# Refining a nanobody against a phage transcription accessory protein

The target is the late promoter transcription accessory protein from Caudoviricetes, the tailed bacteriophages. Its binding site is mostly helical and mixes hydrophobic side chains with acidic and basic ones.

Target sequence: MILKQLVEISSTLQCSLFEAASIYCEEHDLEQEAFVQILDKHVLDQIRNSAVQDRKVRKCIQEPTATLF

Starting nanobody: QVQLVESGGGMVQPGGSLRLSCAASGFFSSFFDWSWVRRAPGKGPEWVSDIFYLFDGIWYADSVKGRFTISRDNAKNTLYLQMNSLKPEDTALYYCARESVSRKNSEIHWGQGTQVTVSS

Here is the predicted structure of the unmutated complex.
């Protein structure tokens, strides 16, 4: 159930599954610890894989148009 | 609204240690990574380390592996960087950074930076 909602957010906003999880928690007023406890291991693994590939701060710094402040 | 404030910088001799802190406020409970980035004089920004809460995922730049340790205290909403065996090339302005994502936009938030100077 929750995975379907995360995939819908990701698809609609064209964002990663990790970013979708962030949005879901904010909208449901869920703390990260509570969110982790309600997920199956395989859903957590999918979010984890998404997070490993996302790493937006690192990518932002390496982009030609990146600006700090 | 959201704010990141770094502290703990200073002047230290080569081989010394410093512990940096980054206090966060105004962020909602959400998934995120927290990062340290530094900017040495006359150079562009360099990524130093990331920590992901959910996965105990911790990554370091090769230049700092074995010397720096990233950690976080969720109760205090604070990120730390323990820096040991400091070298002159570690001299830089150190920033923490964190992504904030909403349905309308995605932003990377930066602190003001804290200066670390390693010199004899």
């Amino acid at each position: 159930m929750i995975l379907k909602q995360l995939v819908e957010i990701s698809s609609t906003l064209q964002c990663s599954l990790f970013e979708a999880a962030s949005i879901y928690c904010e909208e449901h007023d869920l703390e990260q610890e509570a969110f982790v406890q309600i997920l199956d291991k395989h859903v957590l693994d999918q979010i984890r894989n998404s997070a490993v590939q996302d790493r937006k701060v690192r990518k932002c710094i390496q982009e030609p148009t990146a600006t700090l402040f | 609204q959201v704010q990141l404030v770094e502290s703990g910088g200073g002047m230290v001799q080569p081989g010394g240690s410093l512990r940096l802190s980054c206090a966060a406020s105004g962020f909602f409970s959400s998934f995120f990574d927290w990062s340290w980035v530094r900017r040495a004089p006359g150079k562009g920004p360099e990524w130093v380390s990331d920590i992901f809460y959910l996965f105990d995922g911790i990554w370091y730049a090769d230049s700092v592996k074995g010397r720096f340790t990233i950690s976080r205290d969720n109760a205090k909403n604070t990120l730390y960087l323990q820096m040991n065996s400091l070298k002159p090339e570690d001299t830089a302005l150190y920033y923490c950074a964190r992504e904030s994502v909403s349905r309308k936009n995605s932003e990377i938030h930066w602190g003001q930076g804290t200066q670390v100077t390693v010199s004899s």

Residues are numbered sequentially along each chain, not by an antibody scheme. The binder initially meets the target through its three variable loops, CDR1 to CDR3, and part of its framework. Each round mutates the best design so far, called the template. All structures, and all judgments of whether binding rises, falls or holds, are computed rather than measured.

## Round 1

Phe28Asn/Ser29Trp/Trp59Asp leaves predicted affinity about the same. In CDR1, Asn28 adds a hydrogen bond to target Glu26, and Trp29 reaches target Leu30, Glu31 and Gln32. In CDR2, position 59 trades packing against target Val52 for a salt bridge with Arg58. Gains and losses may cancel, and the starting design remains the template.

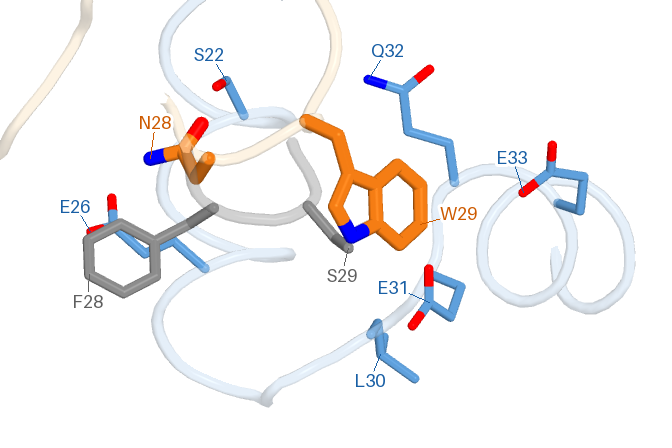
Ser29Trp and Phe28Asn near target Glu26, Glu31 and Gln32, with old side chains gray, new ones orange and target residues blue. Each close-up shows one of several predicted models, with close polar atoms joined by dashes; the text goes by what most predictions agree on, which may be fewer bonds.

## Round 2

Ser29Gly/Phe31Gly/Asp50Ser is expected to hurt binding. Of the replaced residues, only Phe31 has steady contacts, including target Phe18, Ala21 and Phe35. Losing its ring and loosening CDR1 with glycines could explain the result, but the variant cannot be placed reliably on the target.

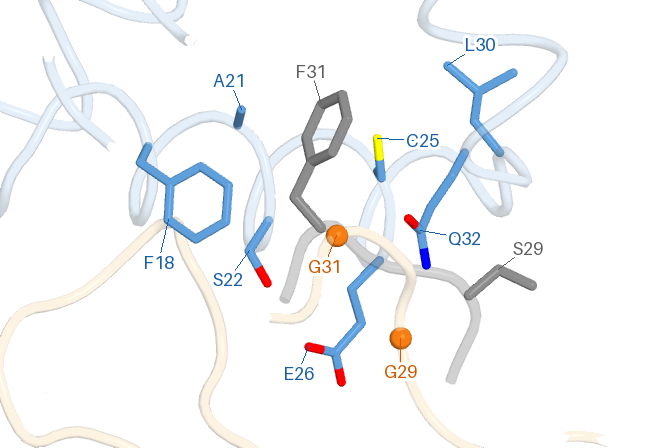
Phe31Gly and Ser29Gly, with the variant laid onto the earlier pose near target Phe18, Ala21 and Gln32.

## Round 3

Ser30Leu/Phe32Ser/Asp33Phe is predicted to improve binding. The pose shifts, and Leu30 keeps a backbone hydrogen bond to target Gln32 while adding packing against Gln32 and Glu33. Where Asp33 only grazes target Arg55, Phe33 rests against Phe18, Ala51 and Arg55. Binder position 32 gives up only marginal contacts. Greater burial of nonpolar surface probably helps, and all three mutations enter the template.

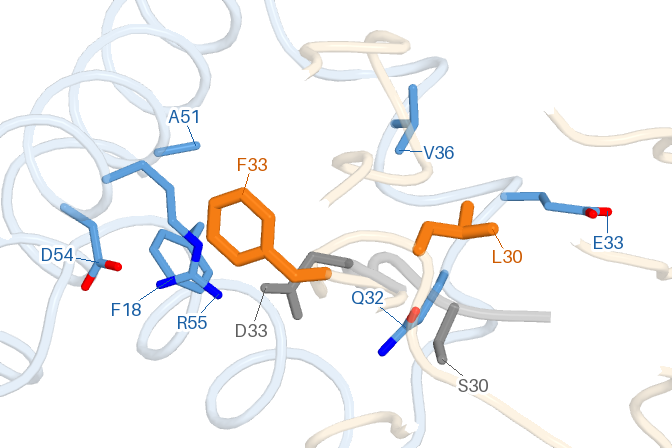
Ser30Leu and Asp33Phe near target Phe18, Gln32 and Arg55, with the old binder laid onto the new pose.

## Round 4

With Phe52Val/Val101Ser, predicted affinity decreases sharply. In CDR2, Val52 still touches target Phe18 but no longer reaches Ala51. In CDR3, Ser101 gains a hydrogen bond to target Glu19 but loses Ile23. Both mutations remove hydrophobic contact, which the new bond apparently cannot replace.

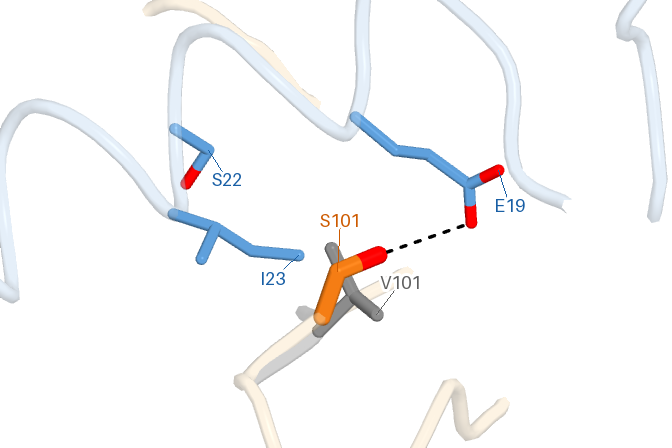
Val101Ser beside target Glu19, Ser22 and Ile23.

## Round 5

Phe28Pro/Gly57Asp is expected to help binding. Position 57 in CDR2, previously without a steady partner, forms a salt bridge with target Arg48. Pro28, like the phenylalanine it replaces, only brushes target Gln32. The charge pair is the more visible explanation, though proline may also shape CDR1. Both mutations are carried forward.

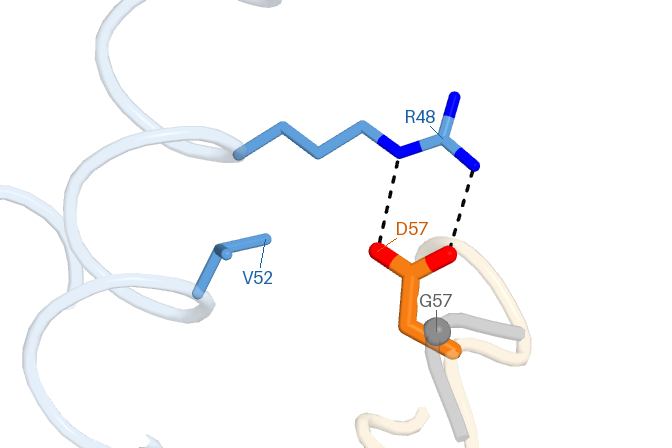
Gly57Asp beside target Arg48 and Val52.

## Round 6

Leu54Val/Val101Phe is predicted to impair binding severely. The shorter Val54 still meets target Val36, while Phe101 adds target Phe18 and Ser22 to the existing contacts with Glu19 and Ile23. These contacts do not explain the loss.

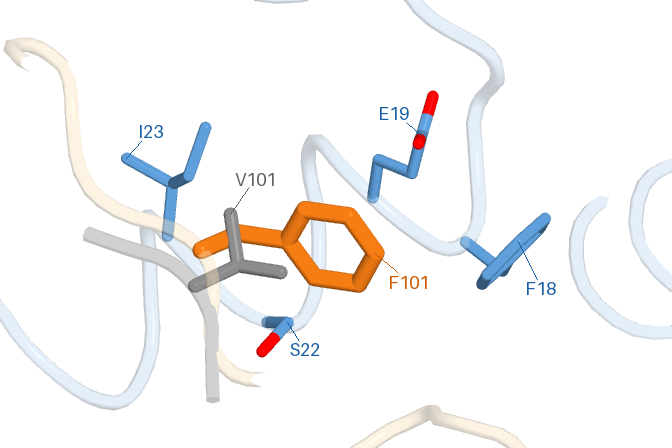
Val101Phe among target Phe18, Glu19, Ser22 and Ile23.

## Round 7

Leu54Val/Glu99Leu/Val101Phe greatly decreases predicted affinity. Leu99 removes a negative charge near target Glu19 but finds no lasting contact, and Phe101 touches the same residues as the valine it replaces. Val54 now scarcely reaches target Val36, and binder Phe55 loses target Ile47, so looser CDR2 packing may contribute.

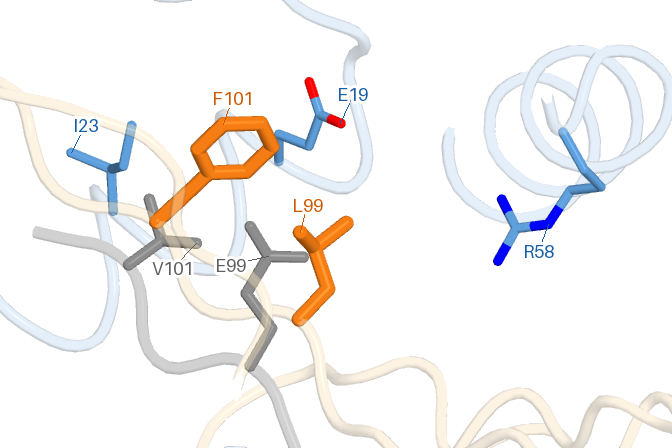
Val101Phe and Glu99Leu near target Glu19, Ile23 and Arg58.

## Round 8

Phe33Trp/Phe55Gly/Arg103Lys is expected to hurt binding badly. Gly55 abandons the ring's contacts with target Leu44, Ile47 and Arg48. Trp33 hydrogen-bonds to the backbone of target Ala51 but loses Phe18 and Arg58. Lys103 preserves the salt bridge to target Glu27 without arginine's packing against Leu13. Lost packing at any of these positions could be responsible.

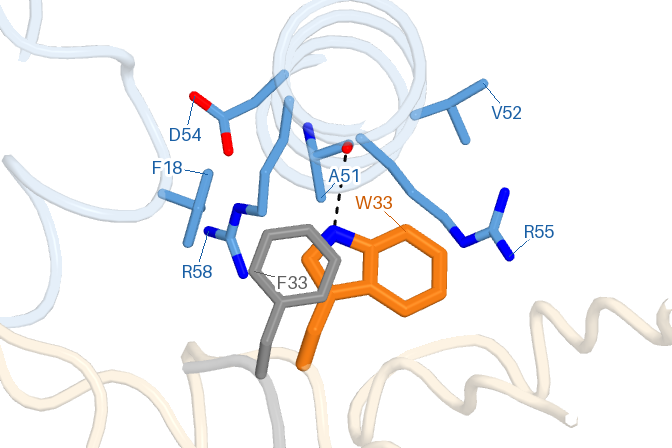
Phe33Trp near target Phe18, Ala51, Arg55 and Arg58.

## Round 9

With Ser29Val/Tyr53Trp/Val101Phe, predicted affinity increases. Positions 29 and 53 make little or no contact before or after, whereas Phe101 extends valine's reach over target Glu19 and Ile23 to Phe18 and Ser22. That broader packing plausibly helps, and it casts suspicion on Leu54Val in rounds 6 and 7. All three mutations join the template.

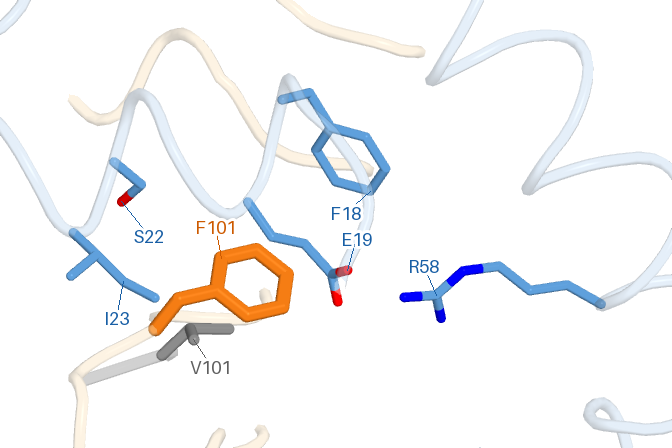
Val101Phe with target Phe18, Glu19, Ser22, Ile23 and Arg58.

## Round 10

Leu30Gly/Leu54Met/Phe55Gln is predicted to impair binding greatly. Gly30 retains only the backbone hydrogen bond to target Gln32, Met54 loosens the contact with target Val36, and Gln55 leaves the target patch around Leu44 and Ile47. The pose shifts, perhaps because several hydrophobic anchors weaken together.

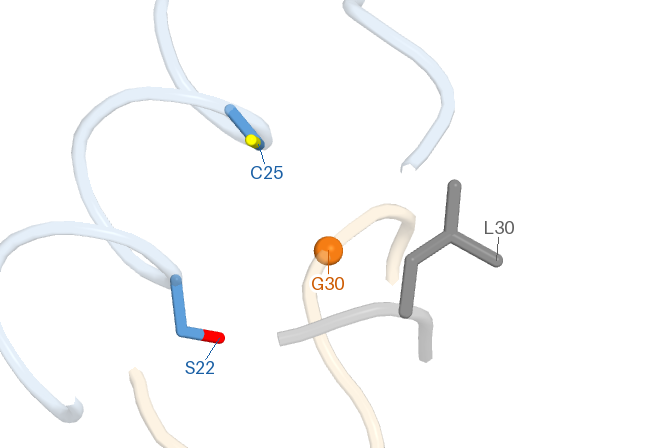
Leu30Gly near target Ser22 and Cys25, with the old binder laid onto the new pose.

## Round 11

Pro28His/Leu30Lys/Phe33Trp brings a large decrease in predicted affinity. In an altered pose, position 28 moves from target Glu33 to Glu26, and Trp33 loses target Ala51 and Arg58. Lys30 forms a salt bridge with target Glu31, seemingly a poor exchange for leucine's packing and backbone bond at Gln32.

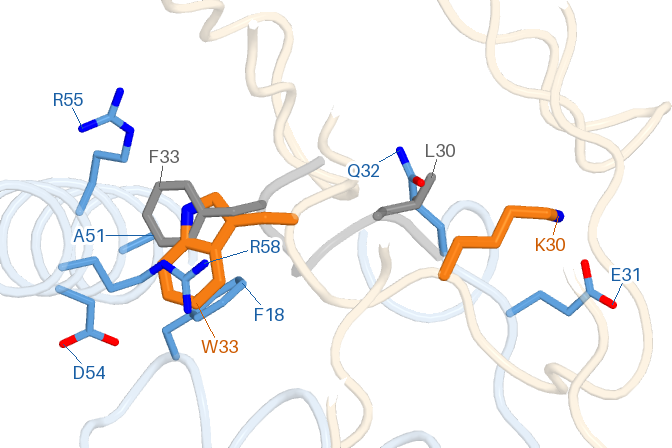
Phe33Trp and Leu30Lys near target Phe18, Glu31, Gln32 and Arg55.

## Round 12

Phe31Ser/Trp59Tyr/Ile108Leu is expected to hurt binding substantially. Phe31 nestles among target residues including Ala21, Phe35, Val36 and Ile47, whereas Ser31 merely grazes Phe18. Tyr59 weakens the contact with target Arg55, and the binder repositions. Leu108 gains target Val57 and Cys60, probably too little to offset the vacated hydrophobic patch.

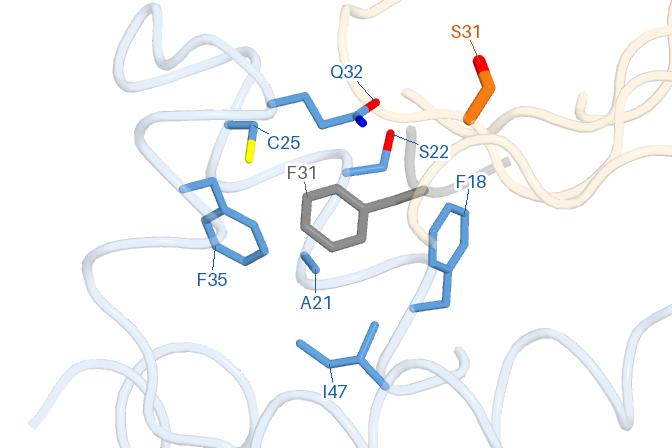
Phe31Ser among target Phe18, Ala21, Phe35 and Ile47.

## Round 13

With Leu30Asn/Leu54Ile, predicted affinity decreases steeply. Asn30 keeps its backbone bond but packs against target Ser22 instead of Gln32 and Glu33, which Ile54 now touches alongside Val36. The pose changes, and binder Phe31 loses its backbone bond to target Gln32. Disturbed seating of CDR1 is a plausible cause.

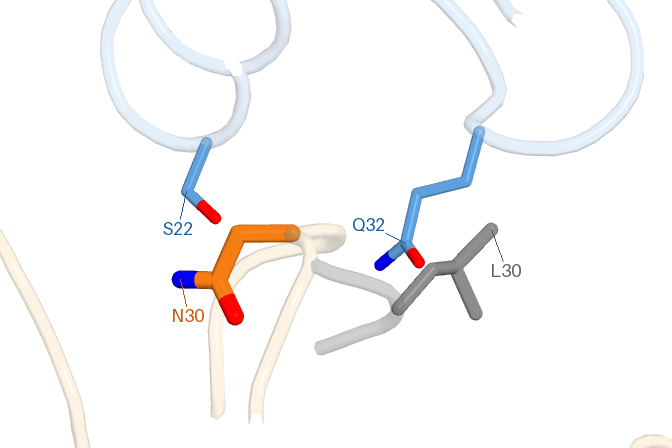
Leu30Asn near target Ser22 and Gln32, with the old binder laid onto the new pose.

## Round 14

Leu30Asp/Phe33Glu is predicted to impair binding severely. As the binder shifts, Asp30 loses contact with target Glu33, and the glutamate at binder position 33 exchanges target Phe18, Ala51, Arg55 and Arg58 for Val57. Nearby arginines need not favor an acid, since their long side chains also offer surface for a ring to lie against.

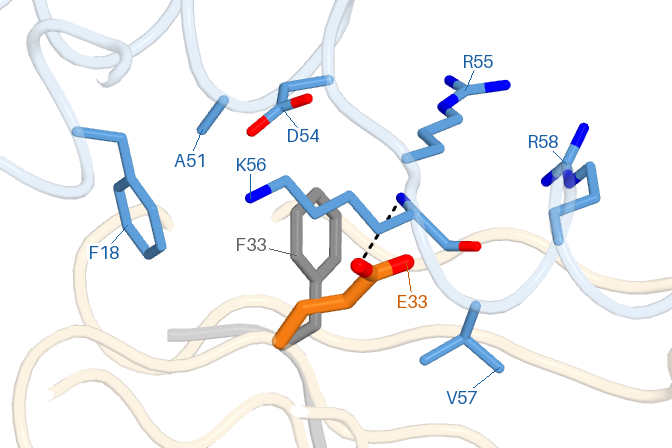
Phe33Glu near target Phe18, Arg55, Val57 and Arg58.

## Round 15

Val29Phe/Trp34Tyr/Phe52Leu sharply decreases predicted affinity. Positions 29 and 34 still make little or no contact, and Leu52 retains target Phe18 and Ala51. The contacts leave the result unexplained, although a poorer fit at position 52 or altered packing inside the nanobody is possible.

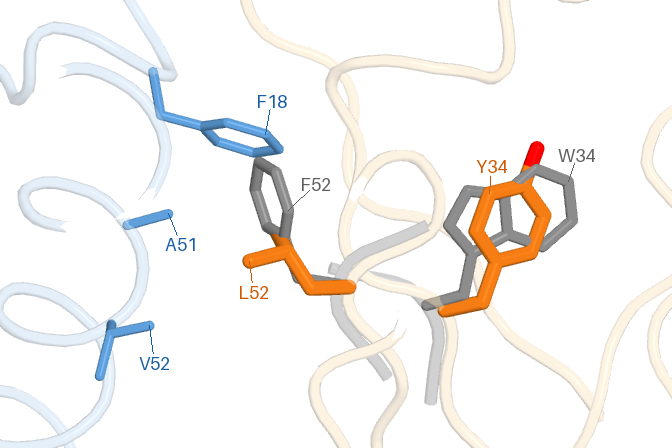
Phe52Leu and Trp34Tyr with target Phe18, Ala51 and Val52.

## Round 16

Phe55Glu/Ser102Ile is expected to hurt binding greatly. Glu55 only skims target Leu44, losing Ile47 and Arg48 without forming a salt bridge. Ile102 drops faint contacts with target Ile23 and Glu26, and the pose moves. As in rounds 8 and 10, removal of the Phe55 ring is a likely contributor.

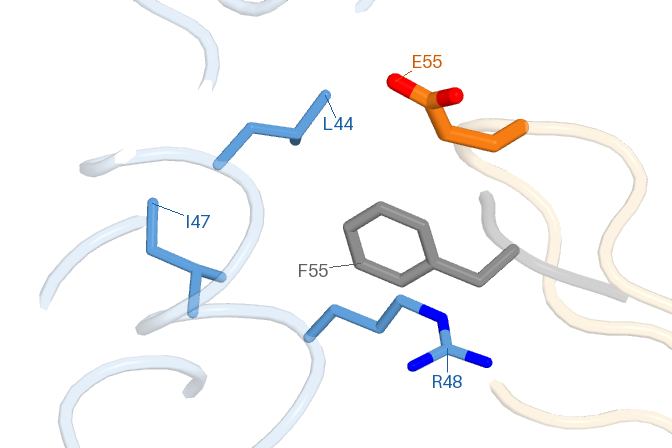
Phe55Glu beside target Leu44, Ile47 and Arg48.

## Round 17

With Phe27Ala/Leu30His/Phe55Gln, predicted affinity is far lower. Ala27 loses target Glu31, and Gln55 again finds no stable partner. In the shifted pose, His30 packs against target Cys25 and Glu26 and hydrogen-bonds to the backbone of target Leu30, which apparently cannot make up for the missing packing.

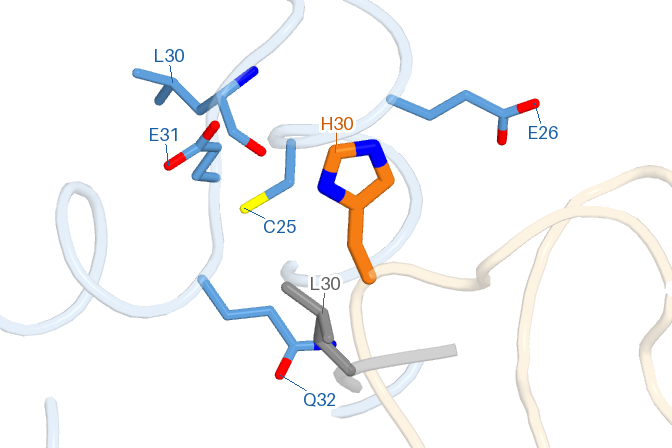
Leu30His near target Cys25, Glu26 and Leu30, with the old binder laid onto the new pose.

## Round 18

Phe27Tyr/Asp57Tyr/Ile108Leu is predicted to impair binding heavily. Tyr27 loses target Glu31, while position 108 still lacks a steady contact. Tyr57 touches target Val52 but gives up the salt bridge to Arg48. Together with round 5, this suggests that the charge pair matters.

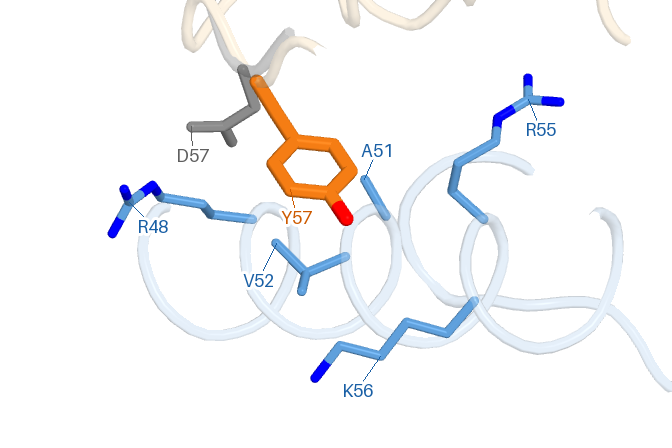
Asp57Tyr near target Arg48, Val52 and Arg55.

## The final design and what the target favors

The best design comes from round 9 and is predicted to bind far better than the start, with a confidently modelled interface. It carries Phe28Pro/Ser29Val/Ser30Leu/Phe32Ser/Asp33Phe/Tyr53Trp/Gly57Asp/Val101Phe.

Final sequence: QVQLVESGGGMVQPGGSLRLSCAASGFPVLFSFWSWVRRAPGKGPEWVSDIFWLFDDIWYADSVKGRFTISRDNAKNTLYLQMNSLKPEDTALYYCARESFSRKNSEIHWGQGTQVTVSS

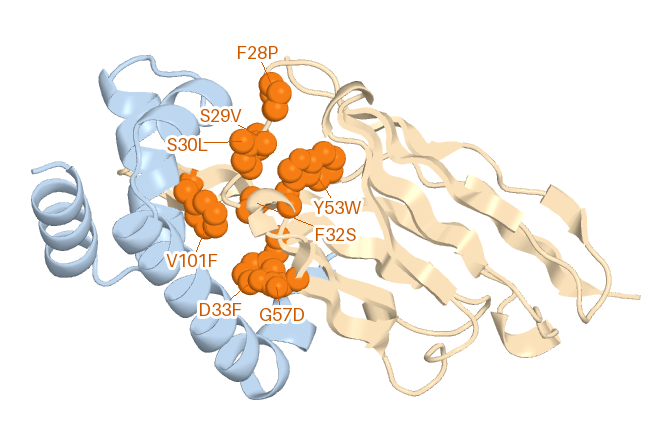
The final complex, with the target pale blue, the binder pale orange and side chains that differ from the start as orange spheres.

Because mutations always come in groups, preferences at single positions are inferences. The predictions favor a broad hydrophobic face spanning all three loops. In CDR1, this means Leu30 against target Gln32 and Glu33, Phe31 among target Ala21, Phe35 and Ile47, and Phe33 against target Phe18, Ala51 and Arg55. In CDR2, it means Phe52 on target Phe18 and Ala51, Leu54 on target Val36, and Phe55 across target Leu44, Ile47 and Arg48. In CDR3, Phe101 covers the target helix from Phe18 to Ile23, while framework residues gather around target Phe69.

Complementary charges complete the modelled interface. Binder Asp57 with target Arg48 has the most support, and binder Asp50, Glu99 and Arg103 pair with target Arg55, Arg58 and Glu27, respectively.

The predictions disfavor small, polar or charged replacements for the hydrophobic anchors, even when these add a hydrogen bond or salt bridge. Conservative swaps also call for caution, since variants with tryptophan at binder position 33, leucine at 52, or valine, isoleucine or methionine at 54 are all expected to bind much more weakly than their templates.